# Reading a nanobody interface on a DUF4259 protein

The target is a DUF4259 domain-containing protein from the bacterium Hymenobacter, possibly just one domain of it.

Target sequence: MAAWGPYNFDNDDATNFAGDFMNTGSEVMLLEALVAAAEEEAHVEAETALPALAAAEIVAAWRGHPGTDFLPGLLPMVQRLDISDDEELVELAQQAVEAILKDSEPRDMWTENKQLDTWEAAQKDLLARLDAEPNP

Starting nanobody (VHH): QVQLQESGGGLVQAGGSLRLSCAASGSISSILVMGWYRQAPGKQRELVAAILGKGYKVYANSVKGRFTISRDNAANTVYLQMNSLKPEDTAVYYCNVLIRGGYHTLPSYWGQGTQVTVSS

Computed backbone of the complex, before any changes:
């Protein structure tokens, strides 16, 4: 796992996911990343967790609540997303973030780096932005 | 490994209907997403519809209201009911599945494709 900070775009897996998403713009790409984490019954490995957190950030941005560190180049694609059922997509994103908060390789890494509080705060902020009213 | 068997394609007049099916078999622990893509000659492969195990469904805008995706989890089979077919629906239709493989792998498998031809 190549990461330079605890925020959700501060790693290669998230950056690669964002790059692929810019090329496809597909809701199904978000769903695949989110469901892999949300339906993991055990420990969520980084290869699953980091793309899922990036996908959840994209969902939050689509609802009008991008994080401060959101990739500016991604916003035009996000604004063009055609989401089939926004309530179910948000619930899936929340389930993914909650699974990752509970038991994941990123959680372990930031615990070891003594930045767990910062990393947890970022994910709780993401959950709050997912729960917020849509803002066109 | 996983094997995908698509069926149900063919030639149909505009306004007609077809039902595609795709059965997955082999070493499968969990199928997370099943879907249908299509590719017309000279065009890129595009999503048609996808369905999660819990029933969340996605459709391309061009097929909403005409196509219905469904899934039989016990049979590891996905279906695409295609109604009110148009000549622009002519393409090879591919089944795709995302599965949870061994040790945190998430492999994706493609079928061989089934031709759908809609005459005007």

The site is largely helical. Target residues Val28, Leu31, Val35, Ala36, Leu89 and Leu92 offer nonpolar surface among the target's acidic Glu27, Glu32, Glu39, Glu88 and Glu91. Target loops add Glu40, His43 and the stretch from Asp82 to Asp85.

All structures and binding outcomes here are computed, and none is measured. Numbering is sequential along each chain, and residues belong to the nanobody unless labelled as the target's. Each trial is compared with the reference, the best design so far, initially the starting nanobody.

## Trial 1: p.Val33Ile and p.Ala50Ile

Val33 in CDR1 grazes target Glu32 and Val35, while Ala50 in CDR2 hardly reaches target Val28. Does binding drop with these swaps?

Prediction: No, modelled binding climbs sharply, and this variant becomes the reference. Both isoleucines now rest against those same residues, probably filling spare room. Tyr56 gains target Ser84, while Val58 loses target Leu31 and Asn61 loses its hydrogen bond to target Asp82.

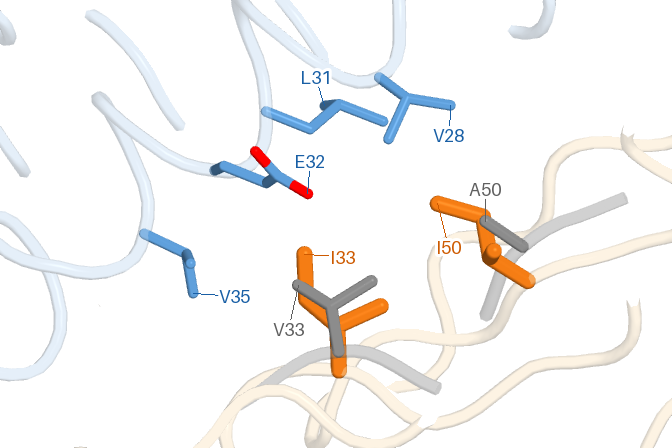
Swaps p.Val33Ile and p.Ala50Ile, with old side chains gray, new ones orange, and target Val28, Leu31, Glu32 and Val35 blue. Each close-up shows one of several predicted models, with close polar atoms joined by dashes; some don't hold up in repeat predictions, and the text doesn't count them.

## Trial 2: p.Tyr56Ser and p.Leu106Ile

Tyr56 in CDR2 lies against target Glu27, Leu31, Ser84, Asp85, Glu88 and Leu89, hydrogen bonding to the target's Glu27 and Asp85 backbone. Leu106 in CDR3 touches target Ala36. What word describes the consequence for binding?

Prediction: Decline, a large one, with no reliable pose computed. Serine probably cannot span the surface the ring covers, though either swap could contribute.

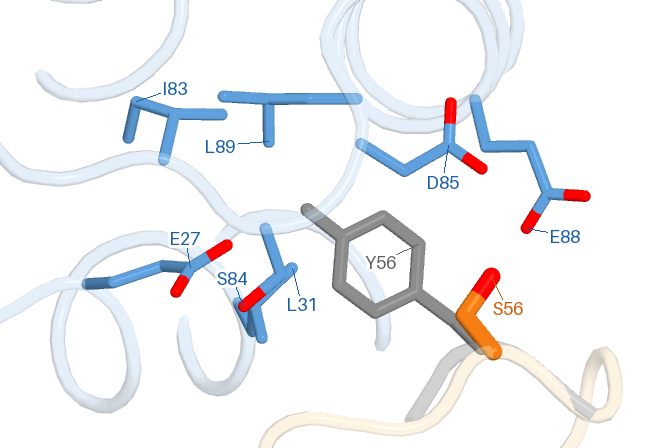
Swap p.Tyr56Ser, overlaid on the earlier pose, near target Glu27, Leu31, Asp85 and Glu88.

## Trial 3: p.Leu52Phe and p.Val58Gln

In CDR2, Leu52 nestles against target Leu31 and Val35, and Val58 meets target Glu27. Which way does affinity shift?

Prediction: Downward; affinity likely drops steeply. The model cannot place this variant with confidence. Phenylalanine may crowd the helix, but its effect is inseparable from glutamine's.

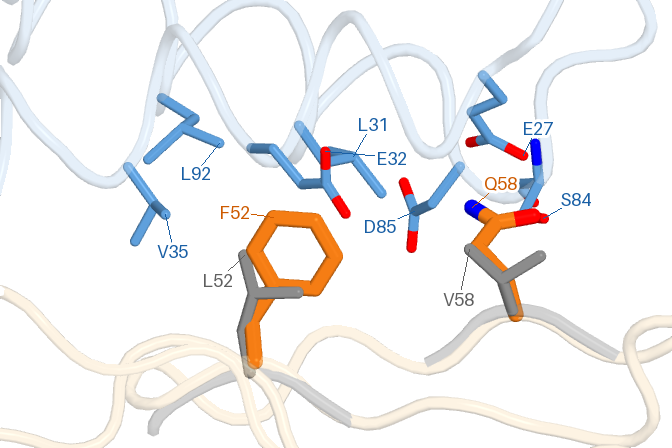
Swaps p.Leu52Phe and p.Val58Gln, overlaid on the earlier pose, near target Glu27, Leu31 and Val35.

## Trial 4: p.Leu98Met and p.Leu106Phe

In CDR3, Leu98 leans on target Glu32 and Leu106 on target Ala36. What would you expect these swaps to do to binding, if anything?

Prediction: Probably weaken it. Both contacts survive and Phe106 also reaches target Thr48, but Tyr56 loses target Ser84. The added bulk may nudge the nanobody out of its fit.

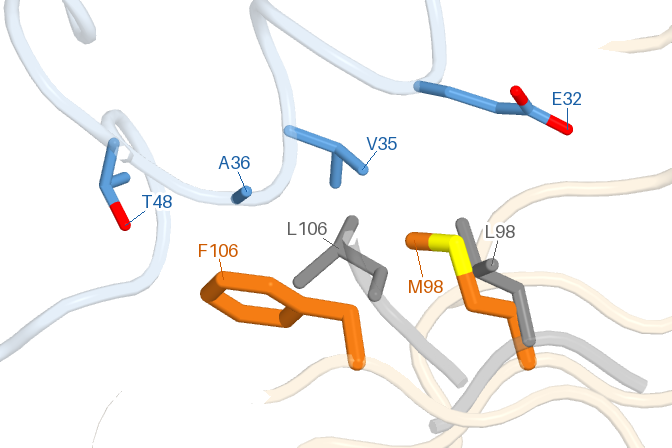
Swaps p.Leu98Met and p.Leu106Phe beside target Glu32, Val35, Ala36 and Thr48.

## Trial 5: p.Ile50Ala

Ile50 sits against target Val28. Is the variant a stronger or weaker binder than the reference?

Prediction: Much weaker, by the model's estimate. Alanine only skims target Val28, and Tyr56 loses target Ser84 and Leu89. Ile33 gains target Leu31, His104 gains target Glu47 and Asn61 bonds to target Asp82 again, without making up the loss. This lone swap suggests that filling the space at position 50 matters.

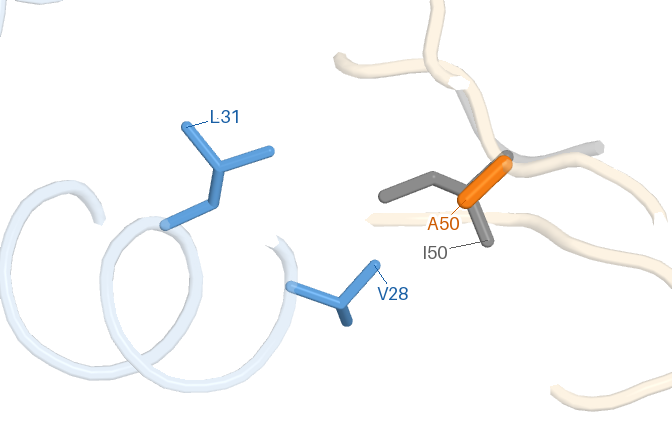
Swap p.Ile50Ala beside target Val28 and Leu31.

## Trial 6: p.Tyr56Phe

Tyr56 combines broad ring contact with hydrogen bonds to the target's Glu27 and Asp85 backbone. Does binding drop?

Prediction: Yes, computed binding drops heavily, and the pose becomes uncertain. Only the hydroxyl is removed, so hydrogen bonding appears to be needed along with the ring.

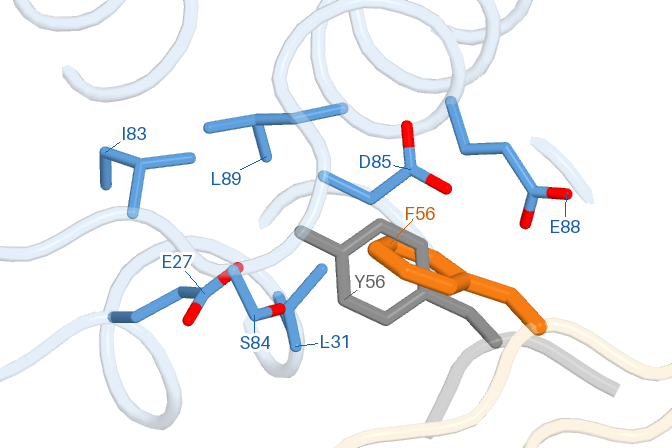
Swap p.Tyr56Phe near target Glu27, Leu31, Asp85 and Glu88.

## Trial 7: p.Ile50Ala and p.Gly101Pro

Ile50 covers target Val28, while Gly101 in CDR3 has no lasting target contact. What happens to binding?

Prediction: Decline, and a steep one, with no dependable model of the complex. Alanine at 50 is already costly alone, so any further harm from proline stiffening the loop is unclear.

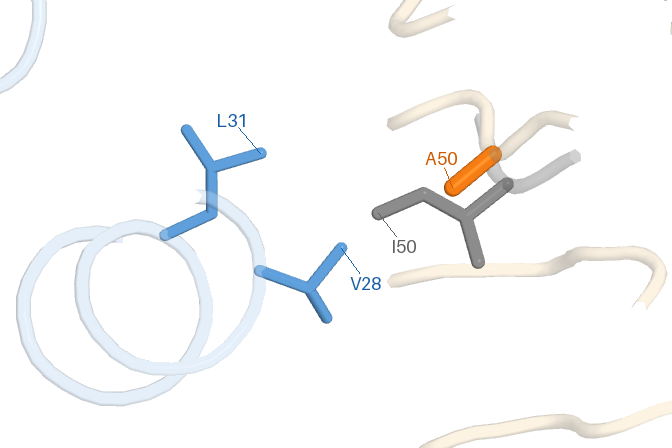
Swap p.Ile50Ala with target Val28 and Leu31.

## Trial 8: p.Ile50Ala and p.Lys54Arg

Ile50 contacts target Val28, and Lys54 in CDR2 brushes target Glu39 and Gln95. In which direction does affinity move?

Prediction: Neither; affinity is likely about unchanged, and the reference stays. Ala50 scarcely meets target Val28, but Arg54 lies along target Leu92 and hydrogen bonds to target Gln95, while Ile33 gains target Leu31. Comparison with trial 5 suggests that arginine's longer reach offsets the alanine's cost.

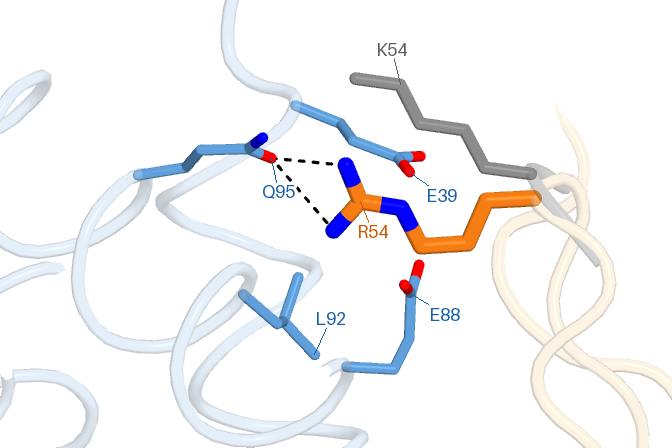
Swap p.Lys54Arg near target Glu39, Glu88, Leu92 and Gln95.

## Trial 9: p.Ile33Tyr and p.Leu106Gly

Ile33 fits against target Glu32 and Val35, and Leu106 against target Ala36. What effect on binding would you expect?

Prediction: Probably a severe weakening, with no trustworthy pose. Tyrosine may overfill one spot while glycine empties another, and either could be responsible.

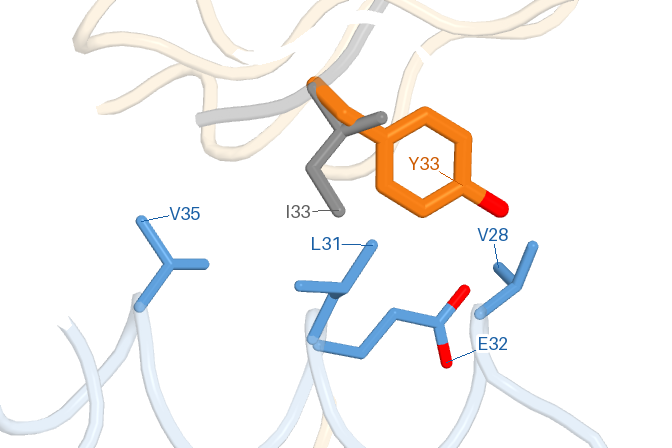
Swap p.Ile33Tyr, overlaid on the earlier pose, near target Val28, Leu31, Glu32 and Val35.

## Trial 10: p.Ile50Tyr

Ile50 makes a nonpolar contact with target Val28. Does the variant bind more strongly or more weakly than the reference?

Prediction: Far more weakly in the model, which finds no convincing placement. With alanine apparently too small and tyrosine probably too bulky, this space seems to suit a medium aliphatic side chain.

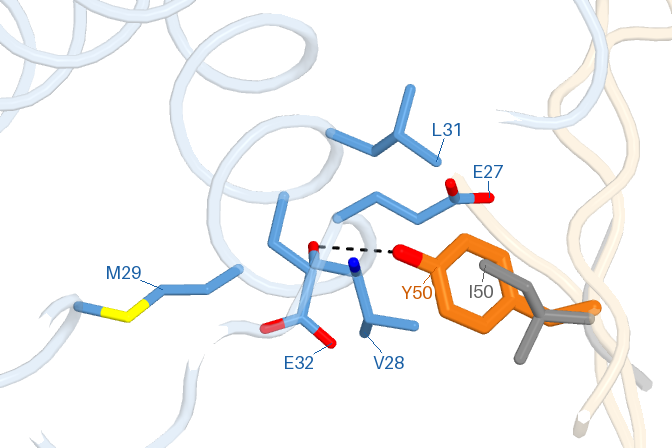
Swap p.Ile50Tyr near target Glu27, Val28, Leu31 and Glu32.

## Trial 11: p.Tyr103Trp and p.Leu106Trp

Tyr103 in CDR3 makes no persistent target contact, while Leu106 rests on target Ala36. Does binding drop with two tryptophans?

Prediction: Yes, predicted binding falls a long way, leaving the pose unresolved. The large rings may be hard to accommodate, though neither is tested alone.

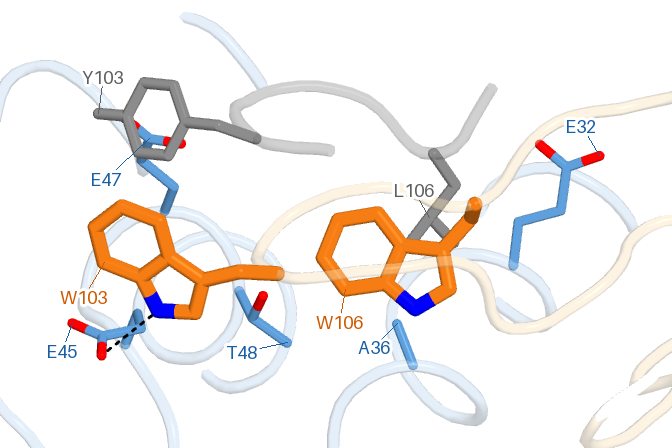
Swaps p.Tyr103Trp and p.Leu106Trp near target Glu32, Ala36, Glu45 and Thr48.

## Trial 12: p.Leu52Phe and p.Leu106Pro

Leu52 touches target Leu31 and Val35, and Leu106 touches target Ala36. Which verdict sums up the effect on binding?

Prediction: Decline, again large, without a credible computed pose. Crowding by phenylalanine and backbone strain from proline are both plausible causes.

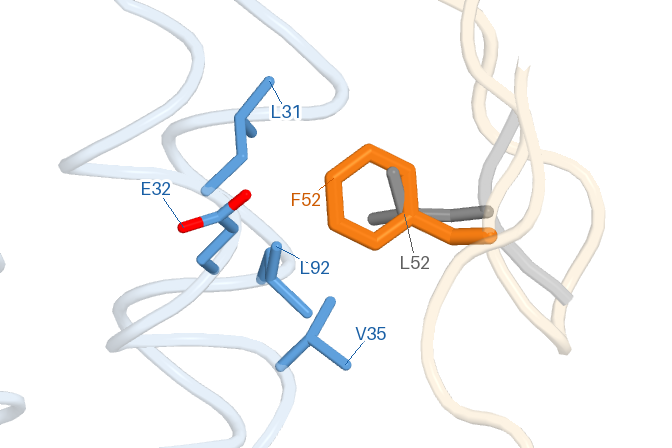
Swap p.Leu52Phe near target Leu31, Glu32, Val35 and Leu92.

## Trial 13: p.Pro107Glu

Pro107 in CDR3 has no steady contact with the target. Which way does affinity shift?

Prediction: Upward; affinity likely rises, and this variant becomes the reference. Glu107 also stays clear of the target, so contacts do not explain the gain. Removing proline may let the loop settle differently.

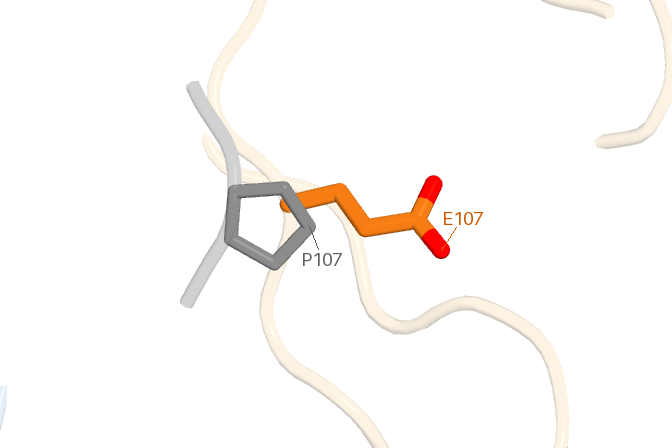
Swap p.Pro107Glu, with no target residue close enough to draw.

## Trial 14: p.Leu32Phe and p.Leu52Met

Leu32 in CDR1 lies on target Val35 and Ala36, and Leu52 on target Leu31 and Val35. What would you expect for binding strength?

Prediction: Probably a major weakening. The nanobody adopts a different pose, with Phe32 against target Glu88, Glu91 and Leu92, and Met52 against target Glu88. The two leucines may together hold the original alignment around target Val35.

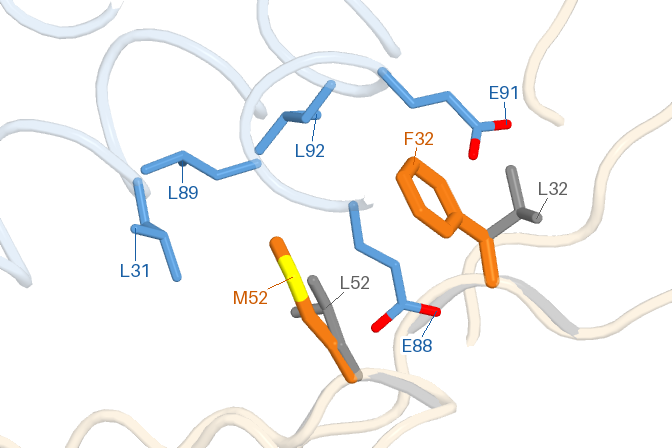
Swaps p.Leu32Phe and p.Leu52Met, with the old binder overlaid on the new pose, near target Glu88, Glu91 and Leu92.

## Trial 15: p.Leu32Phe and p.Leu106Trp

Leu32 and Leu106 both contact target Ala36, and Leu32 also meets target Val35. Is this variant stronger or weaker than the reference?

Prediction: Much weaker in predicted binding, with its placement in doubt. Two aromatic rings may crowd this stretch of helix, though their separate effects are unknown.

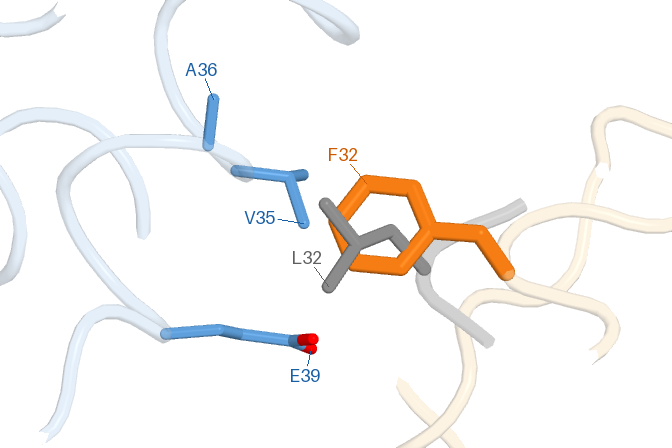
Swap p.Leu32Phe beside target Val35, Ala36 and Glu39.

## Trial 16: p.Val58Ala and p.His104Arg

Val58 rests against target Glu27, and His104 in CDR3 grazes target Glu40. Does binding drop?

Prediction: Yes, modelled binding drops sharply. Arg104 forms a salt bridge with target Glu45, and Asn61 bonds to target Asp82. However, Ala58 only brushes target Glu27 and Ser84, Leu32 loses target Ala36, Tyr56 loses target Ser84, and Arg100 loses its packing against target Glu40. The loosened fit seems to outweigh the new bonds.

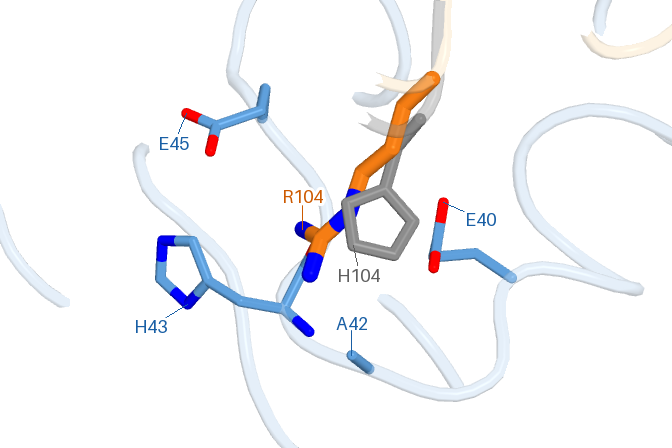
Swap p.His104Arg near target Glu40, Ala42, His43 and Glu45.

## Trial 17: p.Lys54Arg and p.His104Asp

Lys54 lightly touches target Gln95, as His104 does target Glu40. What is the binding consequence?

Prediction: Improvement, making this variant the reference. Arg54 forms salt bridges with target Glu88 and Glu91, lies along target Leu92 and hydrogen bonds to target Gln95. Asp104 sits near the like-charged target Glu40, ordinarily a penalty. Arginine is the likelier source of the predicted gain, in keeping with trial 8, but this pair does not isolate it.

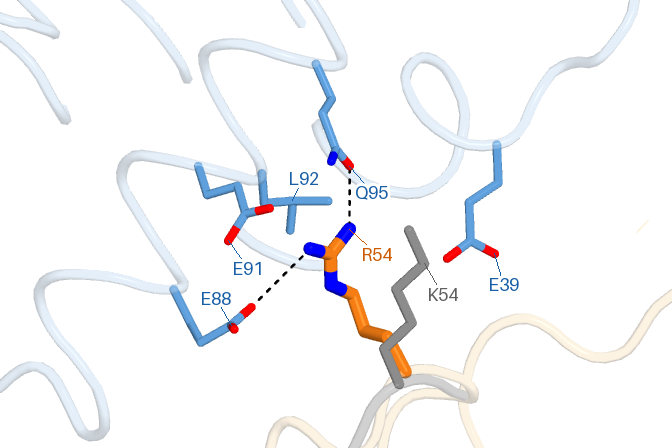
Swap p.Lys54Arg near target Glu88, Glu91, Leu92 and Gln95.

## Trial 18: p.Leu52Phe and p.Tyr56Leu

Leu52 contacts target Leu31 and Val35, while Tyr56 spreads across the site and hydrogen bonds to the target's Glu27 and Asp85 backbone. Which way does affinity move?

Prediction: Downward; affinity likely plunges, and no secure pose emerges. Leucine lacks the hydroxyl that trial 6 suggests position 56 needs, and Phe52 may add crowding.

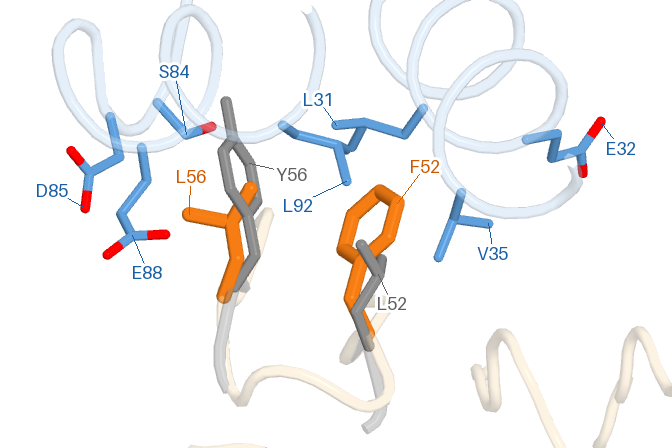
Swaps p.Leu52Phe and p.Tyr56Leu, overlaid on the earlier pose, near target Leu31, Val35, Asp85 and Glu88.

## What this target wants

The best design comes from trial 17 and carries p.Val33Ile, p.Ala50Ile, p.Lys54Arg, p.His104Asp and p.Pro107Glu. It is predicted to bind far better than the start, with a confidently modelled interface.

Final nanobody: QVQLQESGGGLVQAGGSLRLSCAASGSISSILIMGWYRQAPGKQRELVAIILGRGYKVYANSVKGRFTISRDNAANTVYLQMNSLKPEDTAVYYCNVLIRGGYDTLESYWGQGTQVTVSS

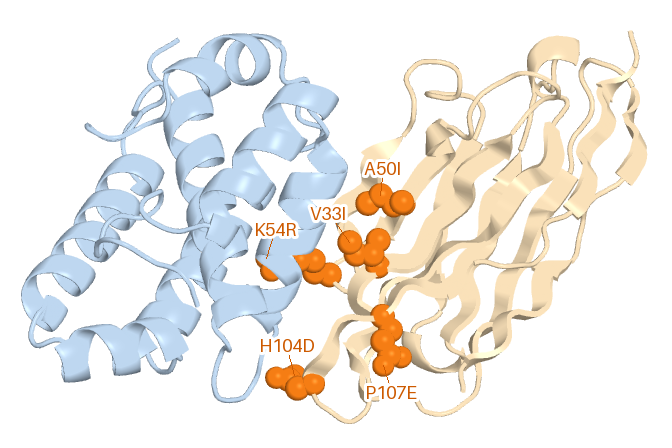
The final complex, with the target pale blue, the nanobody pale orange and side chains that differ from the start as orange spheres.

The predictions favor medium aliphatic side chains against the target helix spanning Val28 to Ala36: Leu32, Ile33, Ile50, Leu52, Leu98 and Leu106, with Val58 alongside at target Glu27. The evidence is firmest for Ile50, as the others change only in pairs.

Around that core, they favor well-placed polar groups. Tyr56 supplies both a ring and hydrogen bonds, and Arg54 reaches target Glu88, Glu91 and Gln95. Arg100, never varied, forms a salt bridge with target Glu40 and bonds to the target's Ala36 backbone. Glutamate is preferred to proline at 107 for reasons the contacts leave open, and Asp104 is tolerated without evidence that it helps.

The predictions argue against replacing Tyr56, shrinking Ile50, or forcing aromatic rings into the aliphatic core. Even on this acidic target, they favor added positive charge only where the surrounding fit survives.